# Nanobody design against a Weissella chemotaxis protein

The nanobody covers a helical surface of its target, a chemotaxis protein from Weissella. This surface mixes exposed hydrophobic side chains with many glutamates and aspartates.

Target sequence: MPKKKFITMQQYSVLLGGDIEAIEEAGNHVAPYFEKLDEAIKANRISELSDQEFLEIATEFENTVEVYQDVVEKLNRMSAPVRFIGAHKNIQQLFTAYTSATKMMADSLDTKTKQVELTAFKQSEKDQDVYLDKFFAQVRRIFTMGTK

Starting nanobody: QVQLVESGGGVVQPGRSLRLSCAASGSTSNINIMGWYRQAPGKQRELVASINLVIGKPNYADSVKGRFTISRDNSKNTMYLQMNSLKPEDTAVYYCYAQKRLSRFGISAEGYDYWGQGTQVTVSS

Folding the sequences together gives this model.
Amino acid sequence: MPKKKFITMQQYSVLLGGDIEAIEEAGNHVAPYFEKLDEAIKANRISELSDQEFLEIATEFENTVEVYQDVVEKLNRMSAPVRFIGAHKNIQQLFTAYTSATKMMADSLDTKTKQVELTAFKQSEKDQDVYLDKFFAQVRRIFTMGTK
Amino acid sequence: QVQLVESGGGVVQPGRSLRLSCAASGSTSNINIMGWYRQAPGKQRELVASINLVIGKPNYADSVKGRFTISRDNSKNTMYLQMNSLKPEDTAVYYCYAQKRLSRFGISAEGYDYWGQGTQVTVSS
Repeated sequence: MPKKKFITMQQYSVLLGGDIEAIEEAGNHVAPYFEKLDEAIKANRISELSDQEFLEIATEFENTVEVYQDVVEKLNRMSAPVRFIGAHKNIQQLFTAYTSATKMMADSLDTKTKQVELTAFKQSEKDQDVYLDKFFAQVRRIFTMGTK
Repeated sequence: QVQLVESGGGVVQPGRSLRLSCAASGSTSNINIMGWYRQAPGKQRELVASINLVIGKPNYADSVKGRFTISRDNSKNTMYLQMNSLKPEDTAVYYCYAQKRLSRFGISAEGYDYWGQGTQVTVSS
């Protein structure tokens, strides 16, 4: 017989909670690198970043994209409790969109020229804000309803 | 900007209980973690308890496990620390702490770690 795919809310909470912690940890890690670049962009002083500093920022952005892509894979493989199948599909879609926006931001950095394609950067920043806010709002709703 | 206001500190005898509250106000919609640190005279600030507000998962220092319980009011930006079986070693200034969620790749210029001004807890005969 195939392996039973039923998952309890308790099991689901552990798995989803681990995914959320990984997302938060990666965001906290990359934050100072983003801040350095964002300050340089706002001041029109990207050229004053050293080549090494710019490369380090670009590398940390790409590492974060890889972490987020791994979380997308985990979310896609997870089963959900029957009452949350729809909500789980929604958070899969939202985090996939957030990850795509994050990749667009990472791809806007050109380490060969030490330049940022600002249209893509600004659009990616706007998209990140929208999708991550919606993602966490839905996750909070899942955990709140799951304790009832 | 986030403002944190602690309350509930005081002087109590060993074995008694206190309940600390921390109310968050201002730009609070993206706070993901809240918690309590404490600092005794001459010692470094140490984590007591925290709660991930997204998943509701508490975390406790070993020295307070089984005695302290962190909780939140979902309808308010208020966090509580129930402190039972208090010992003289729990005497410290207790600080509320909050960490913002990153809504994008990085952090605003405002930062992401916020601290209250502290409330004194004294456990003595």

All structures and binding effects described here are predicted by computation, and none has been measured. Residues are numbered sequentially along each chain, without an antibody numbering scheme. Each candidate is made from the best design so far, called the template, and compared with it.

1. N32K in CDR1 and V54W in CDR2 are together computed to be strongly unfavorable. In the template, Asn32 hydrogen-bonds to target Glu24 and Arg140, while Val54 rests against target Ile20, Phe136, Val139 and Arg140. The candidate has no reliable predicted binding position. Tryptophan may be too bulky, or lysine may repel Arg140, but the two effects cannot be separated.

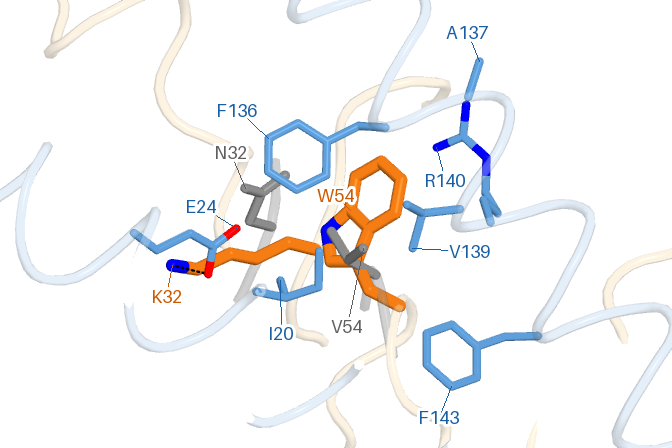
V54W and N32K near target Ile20, Glu24, Phe136 and Arg140, with old side chains gray, new ones orange and target residues blue. The close-ups each come from a single predicted structure, whose polar contacts are dashed; only those that persist from model to model count as bonds in the text.

2. N52P, in CDR2, is computed to be strongly unfavorable. Asn52 hydrogen-bonds to target Glu24, and with proline the nanobody cannot be placed with confidence. Proline has no hydrogen-bond donor and restricts the backbone, either of which could disturb this loop.

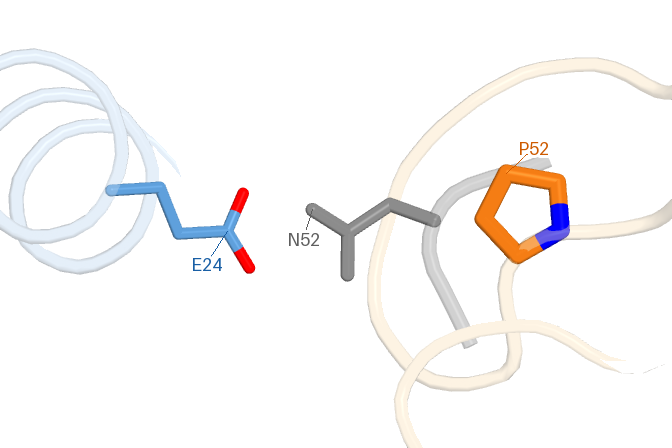
N52P beside target Glu24.

3. The CDR1 change I33Y is computed to be favorable, and this candidate becomes the template. Neither isoleucine nor tyrosine touches the target consistently here, so direct contacts do not explain the gain.

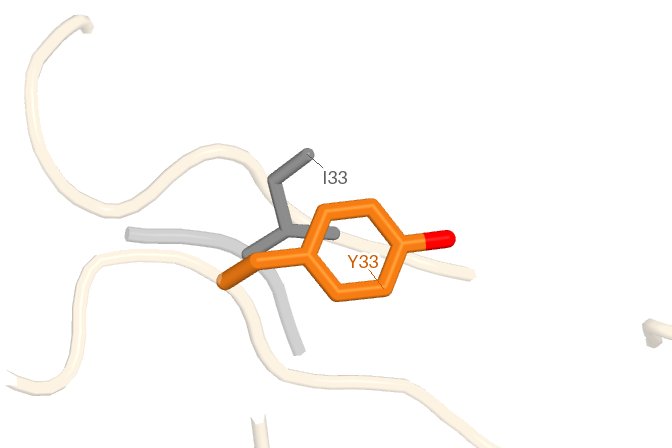
I33Y, with no target residue near enough to be drawn.

4. Combining I55Y in CDR2 with R101I in CDR3 is computed to be highly unfavorable. Ile55 lies against target Gly17, Ile20, Glu21 and Phe143, while Arg101 forms a salt bridge with target Asp133 and touches Phe136, though it sits near the like-charged Arg140. The new complex is uncertain. Crowding by tyrosine and loss of the salt bridge are both plausible causes.

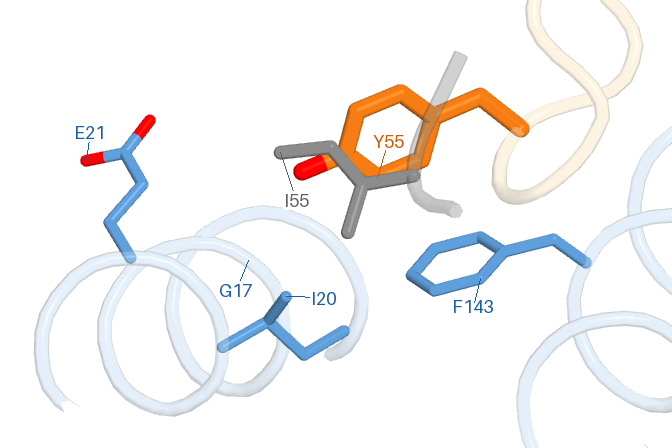
I55Y among target Gly17, Ile20, Glu21 and Phe143.

5. I55V alone is computed to be strongly unfavorable. Valine is just one carbon smaller than isoleucine, yet no dependable binding arrangement emerges. This suggests that the patch around target Gly17, Ile20 and Phe143 needs the full reach of isoleucine.

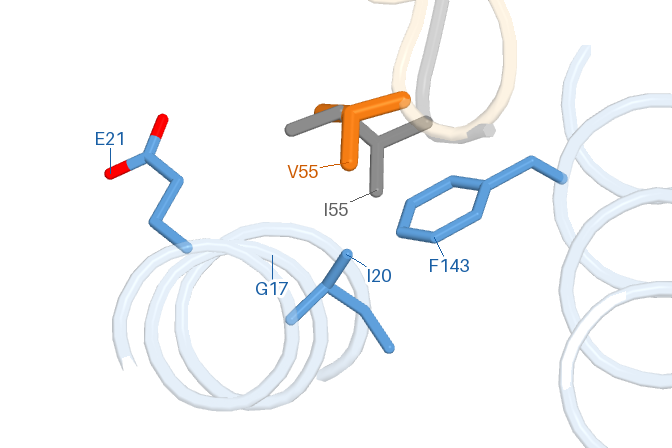
I55V among target Gly17, Ile20, Glu21 and Phe143.

6. V54I with the CDR3 change S108H is computed to be unfavorable. Val54 contacts target Ile20, Phe136 and Val139, whereas Ile54 keeps only the latter two. Neither serine nor histidine at binder position 108 makes a lasting contact. The lost packing may matter, but this pair alone cannot show which change is responsible.

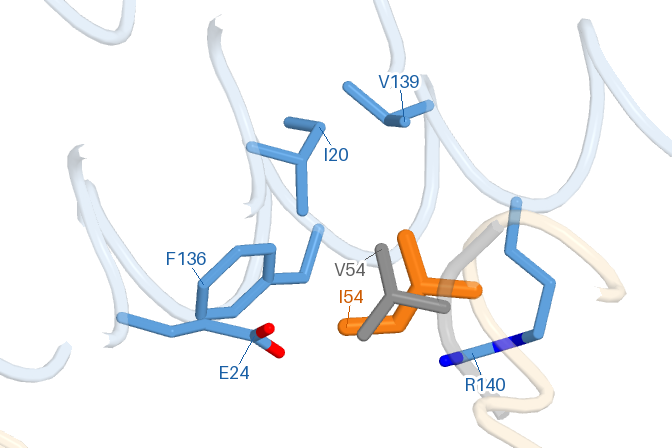
V54I with target Ile20, Phe136 and Val139.

7. Pairing I55V with S103V in CDR3 is computed to be highly unfavorable. Ser103 only grazes target Gln128, Asp129 and Leu132 in the template, and the candidate's placement is too uncertain to assign new contacts. Shortening Ile55 has a similar effect by itself, so little can be learned about Val103.

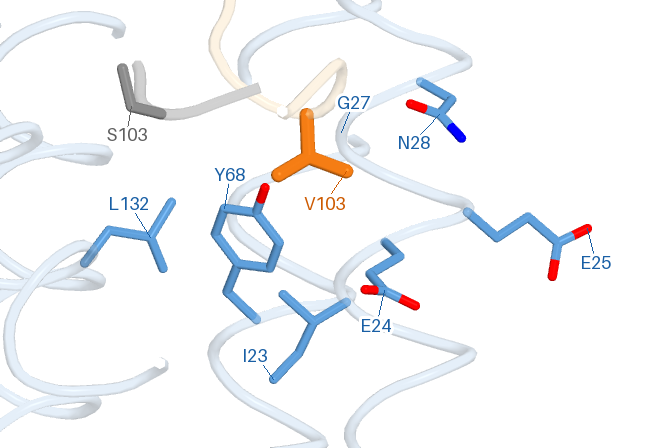
S103V, laid onto the template's pose, near target Glu24, Gly27, Asn28 and Leu132.

8. The CDR3 changes L102N and R104L are computed to be about neutral, and the template stays. Leu102 leans on target Asn28, while Asn102 merely brushes target Glu35. Leu104 gives up arginine's salt bridges to target Glu125 and Asp129 but still lies against both, adding contact with target Phe34 and a backbone hydrogen bond to Tyr98. These gains may offset the losses.

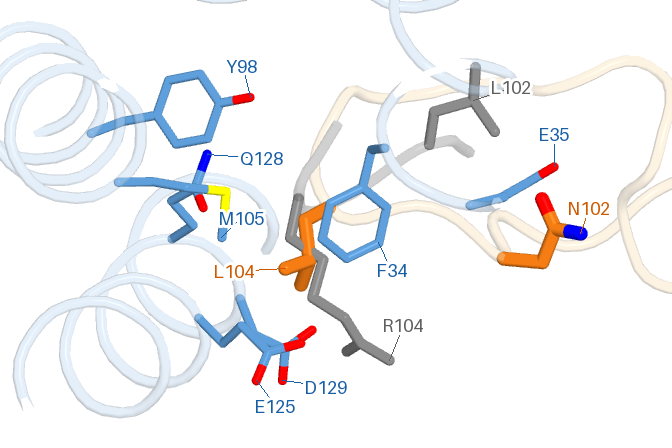
R104L and L102N near target Phe34, Glu35, Tyr98, Glu125 and Asp129.

9. V54S is computed to be unfavorable. Serine gains a hydrogen bond to target Glu24 and still touches Phe136, but loses valine's contacts with Ile20 and Val139. A polar bond seems a poor exchange for covering this hydrophobic patch of the target.

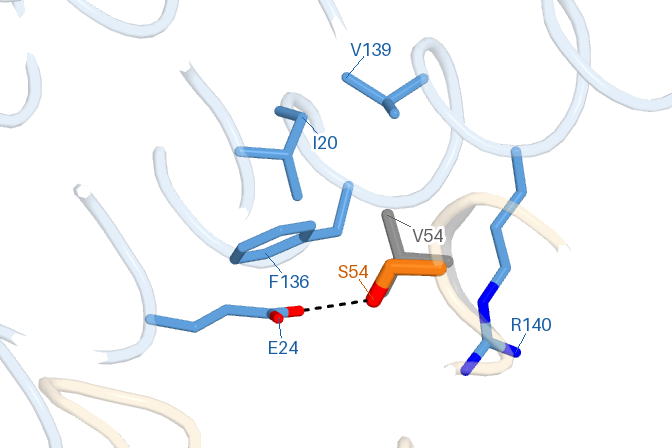
V54S with target Ile20, Glu24, Phe136 and Val139.

10. On its own, V54I is computed to be roughly neutral and is not kept. Isoleucine preserves valine's contacts and also reaches target Arg140. Elsewhere, binder Arg104 gains target Phe34 and Tyr98, while binder Phe105 trades target Phe61 and Thr64 for Gly27. The setback in candidate 6 therefore probably involves S108H, alone or in combination.

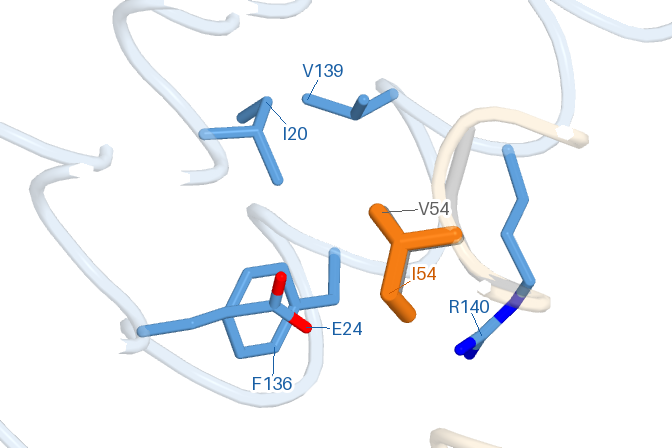
V54I with target Ile20, Phe136, Val139 and Arg140.

11. N30R in CDR1 together with V54I is computed to be favorable, and both enter the template. Asn30 has no stable partner, whereas Arg30 forms a salt bridge with target Asp133. Ile54 covers the same residues as valine, and binder Arg101 gains contact with target Leu132. Since V54I alone is neutral, the new charge pair is the likely source of the gain.

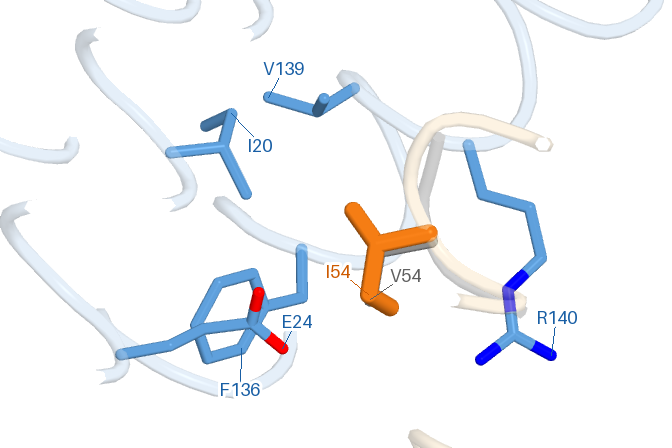
V54I near target Ile20, Glu24, Phe136 and Val139.

12. In CDR3, I107V is computed to be essentially neutral, leaving the template as it is. Both residues hydrogen-bond to target Asn28 through the backbone, which may explain why a shorter side chain is tolerated. The backbone bond between binder Gly106 and target Gly27 disappears without evident cost.

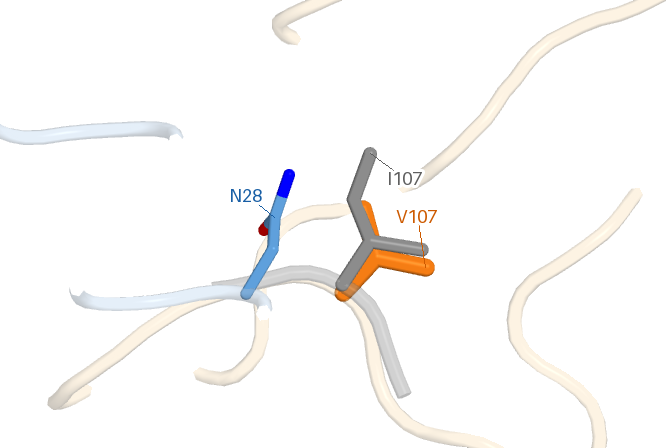
I107V beside target Asn28.

13. N52H is computed to be unfavorable. Histidine keeps the hydrogen bond to target Glu24, and binder Tyr33 gains one, but nearby packing shifts. Binder Ile54 leaves target Ile20 for Arg140 and Phe143, and binder Ile55 loses Phe143. The larger ring may displace its neighbours, so preserving the bond appears insufficient.

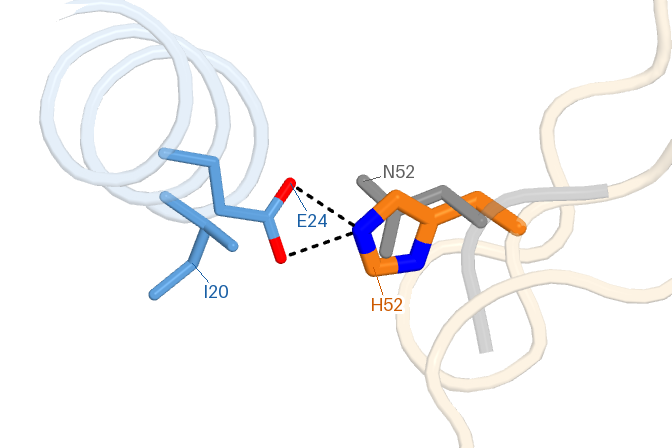
N52H beside target Ile20 and Glu24.

14. The CDR3 change G106E is computed to be strongly unfavorable. Gly106 makes a backbone-to-backbone hydrogen bond with target Gly27. Glutamate bonds to target Asn28 instead and brings its negative charge close to target Glu24, while binder Phe105 and Ser108 lose their respective contacts with target Thr102 and Glu35. Repulsion and added bulk probably both contribute.

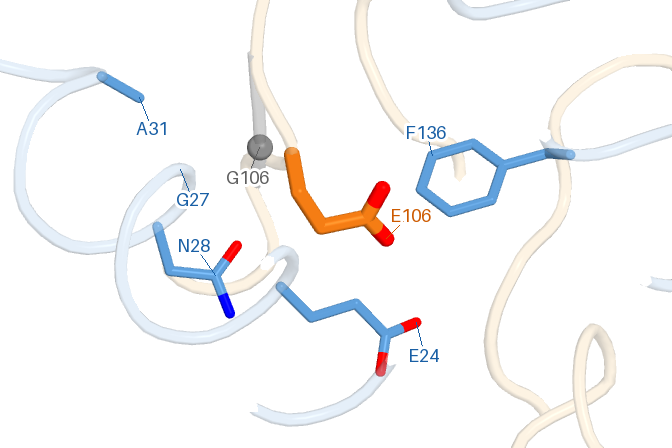
G106E near target Glu24, Gly27, Asn28 and Ala31.

15. I54L is computed to be unfavorable. Leucine retains target Ile20 and Phe136 but exchanges Val139 for Glu24, and binder Phe105 loses target Gln128. Valine and isoleucine branch nearer the backbone than leucine does, a shape that may fit this patch better.

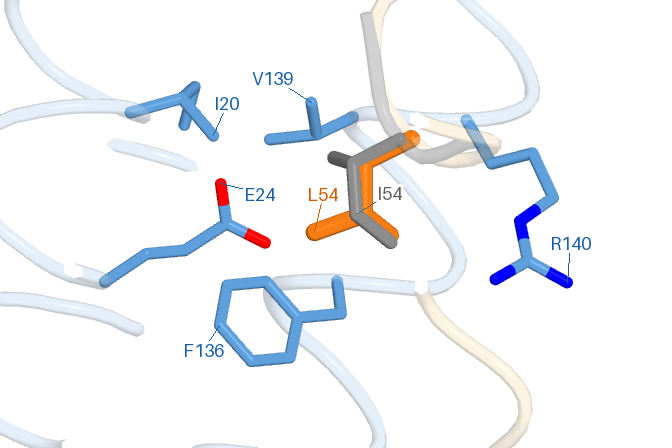
I54L with target Ile20, Glu24, Phe136 and Val139.

16. The effect of R30Y is computed to be unfavorable. Tyrosine loses the salt bridge to target Asp133 and finds no consistent replacement, and the bond from binder Ser108 to target Glu35 also goes. This supports the inference that a positive charge helps at binder position 30.

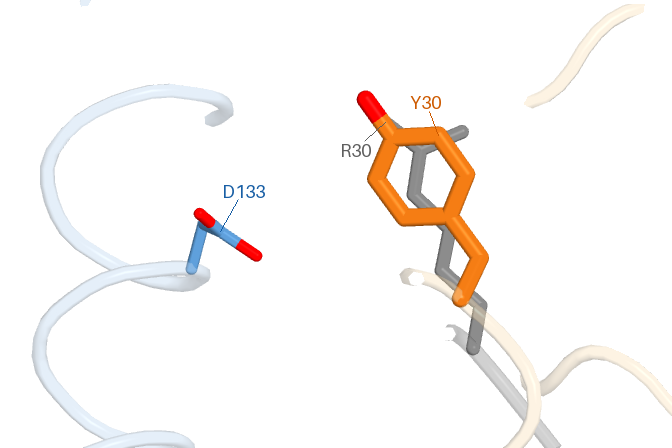
R30Y beside target Asp133.

17. Together, N52G and the CDR3 change F105Y are computed to be highly unfavorable. In the template, Asn52 bonds to target Glu24, and Phe105 nestles among target residues including Val30, Phe34, Thr102 and Met105. No trustworthy complex is predicted for the candidate. Glycine removes a bonding side chain and tyrosine adds a hydroxyl to a largely nonpolar site, so either could be responsible.

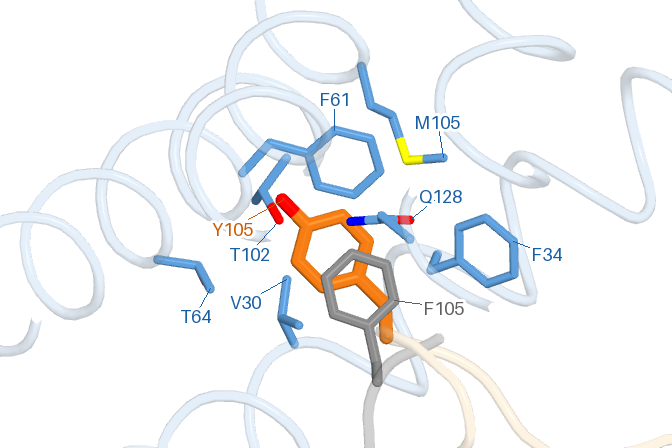
F105Y among target Val30, Phe34, Thr102 and Met105.

18. N32L with S103P is computed to be strongly favorable, and both are kept. Asn32 by now only skims target Glu24, Phe136 and Arg140, whereas Leu32 settles against Glu24. Pro103 rests on target Asp129 in place of serine's hydrogen bond. Binder Tyr33 gains hydrogen bonds to target Glu24 and Asn28, although the binder's framework Arg72 approaches the like-charged target Arg140. Leucine may help position Tyr33 and proline may stiffen CDR3, but neither is tested alone.

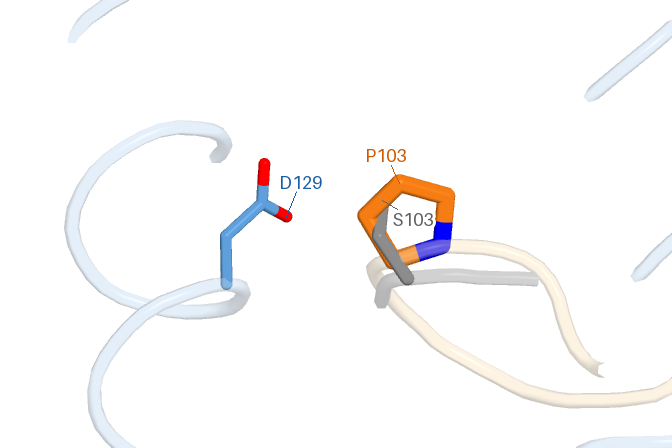
S103P beside target Asp129.

Candidate 18 is the best design overall. It carries N30R, N32L, I33Y, V54I and S103P, has a confidently predicted interface, and is computed to be far more favorable than the start.

Final nanobody: QVQLVESGGGVVQPGRSLRLSCAASGSTSRILYMGWYRQAPGKQRELVASINLIIGKPNYADSVKGRFTISRDNSKNTMYLQMNSLKPEDTAVYYCYAQKRLPRFGISAEGYDYWGQGTQVTVSS

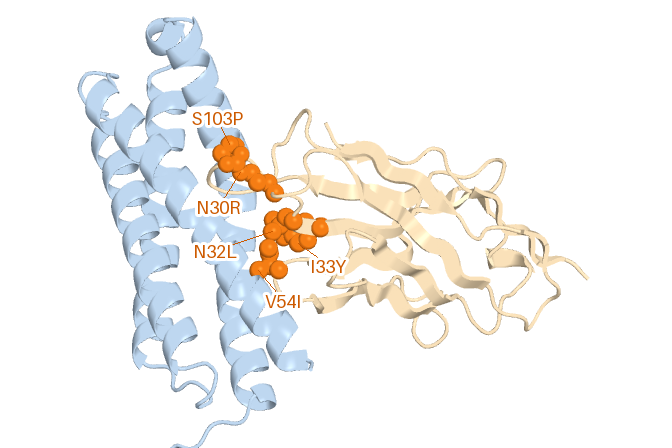
The whole final complex, with the target pale blue, the binder pale orange and the side chains that differ from the start as orange spheres.

The predictions favor a binder that covers the target's Ile20, Phe136, Val139 and Phe143 with closely fitting branched side chains: valine or isoleucine at binder position 54 and isoleucine at 55. They also favor partners for the target's acids, with binder Arg30 at Asp133 and binder Asn52 and Tyr33 at Glu24. Binder Leu32 and Pro103 are favored as a pair. In CDR3, the best design keeps Gly106 against the target helix, Phe105 in a nonpolar site and Arg101 at target Asp133, though the last two are never changed alone. Binder positions 102, 104 and 107 appear more tolerant.

The predictions argue against serine or leucine at binder position 54, valine at 55, proline or histidine at 52, tyrosine in place of Arg30, and an acidic side chain at 106, next to the target's Glu24.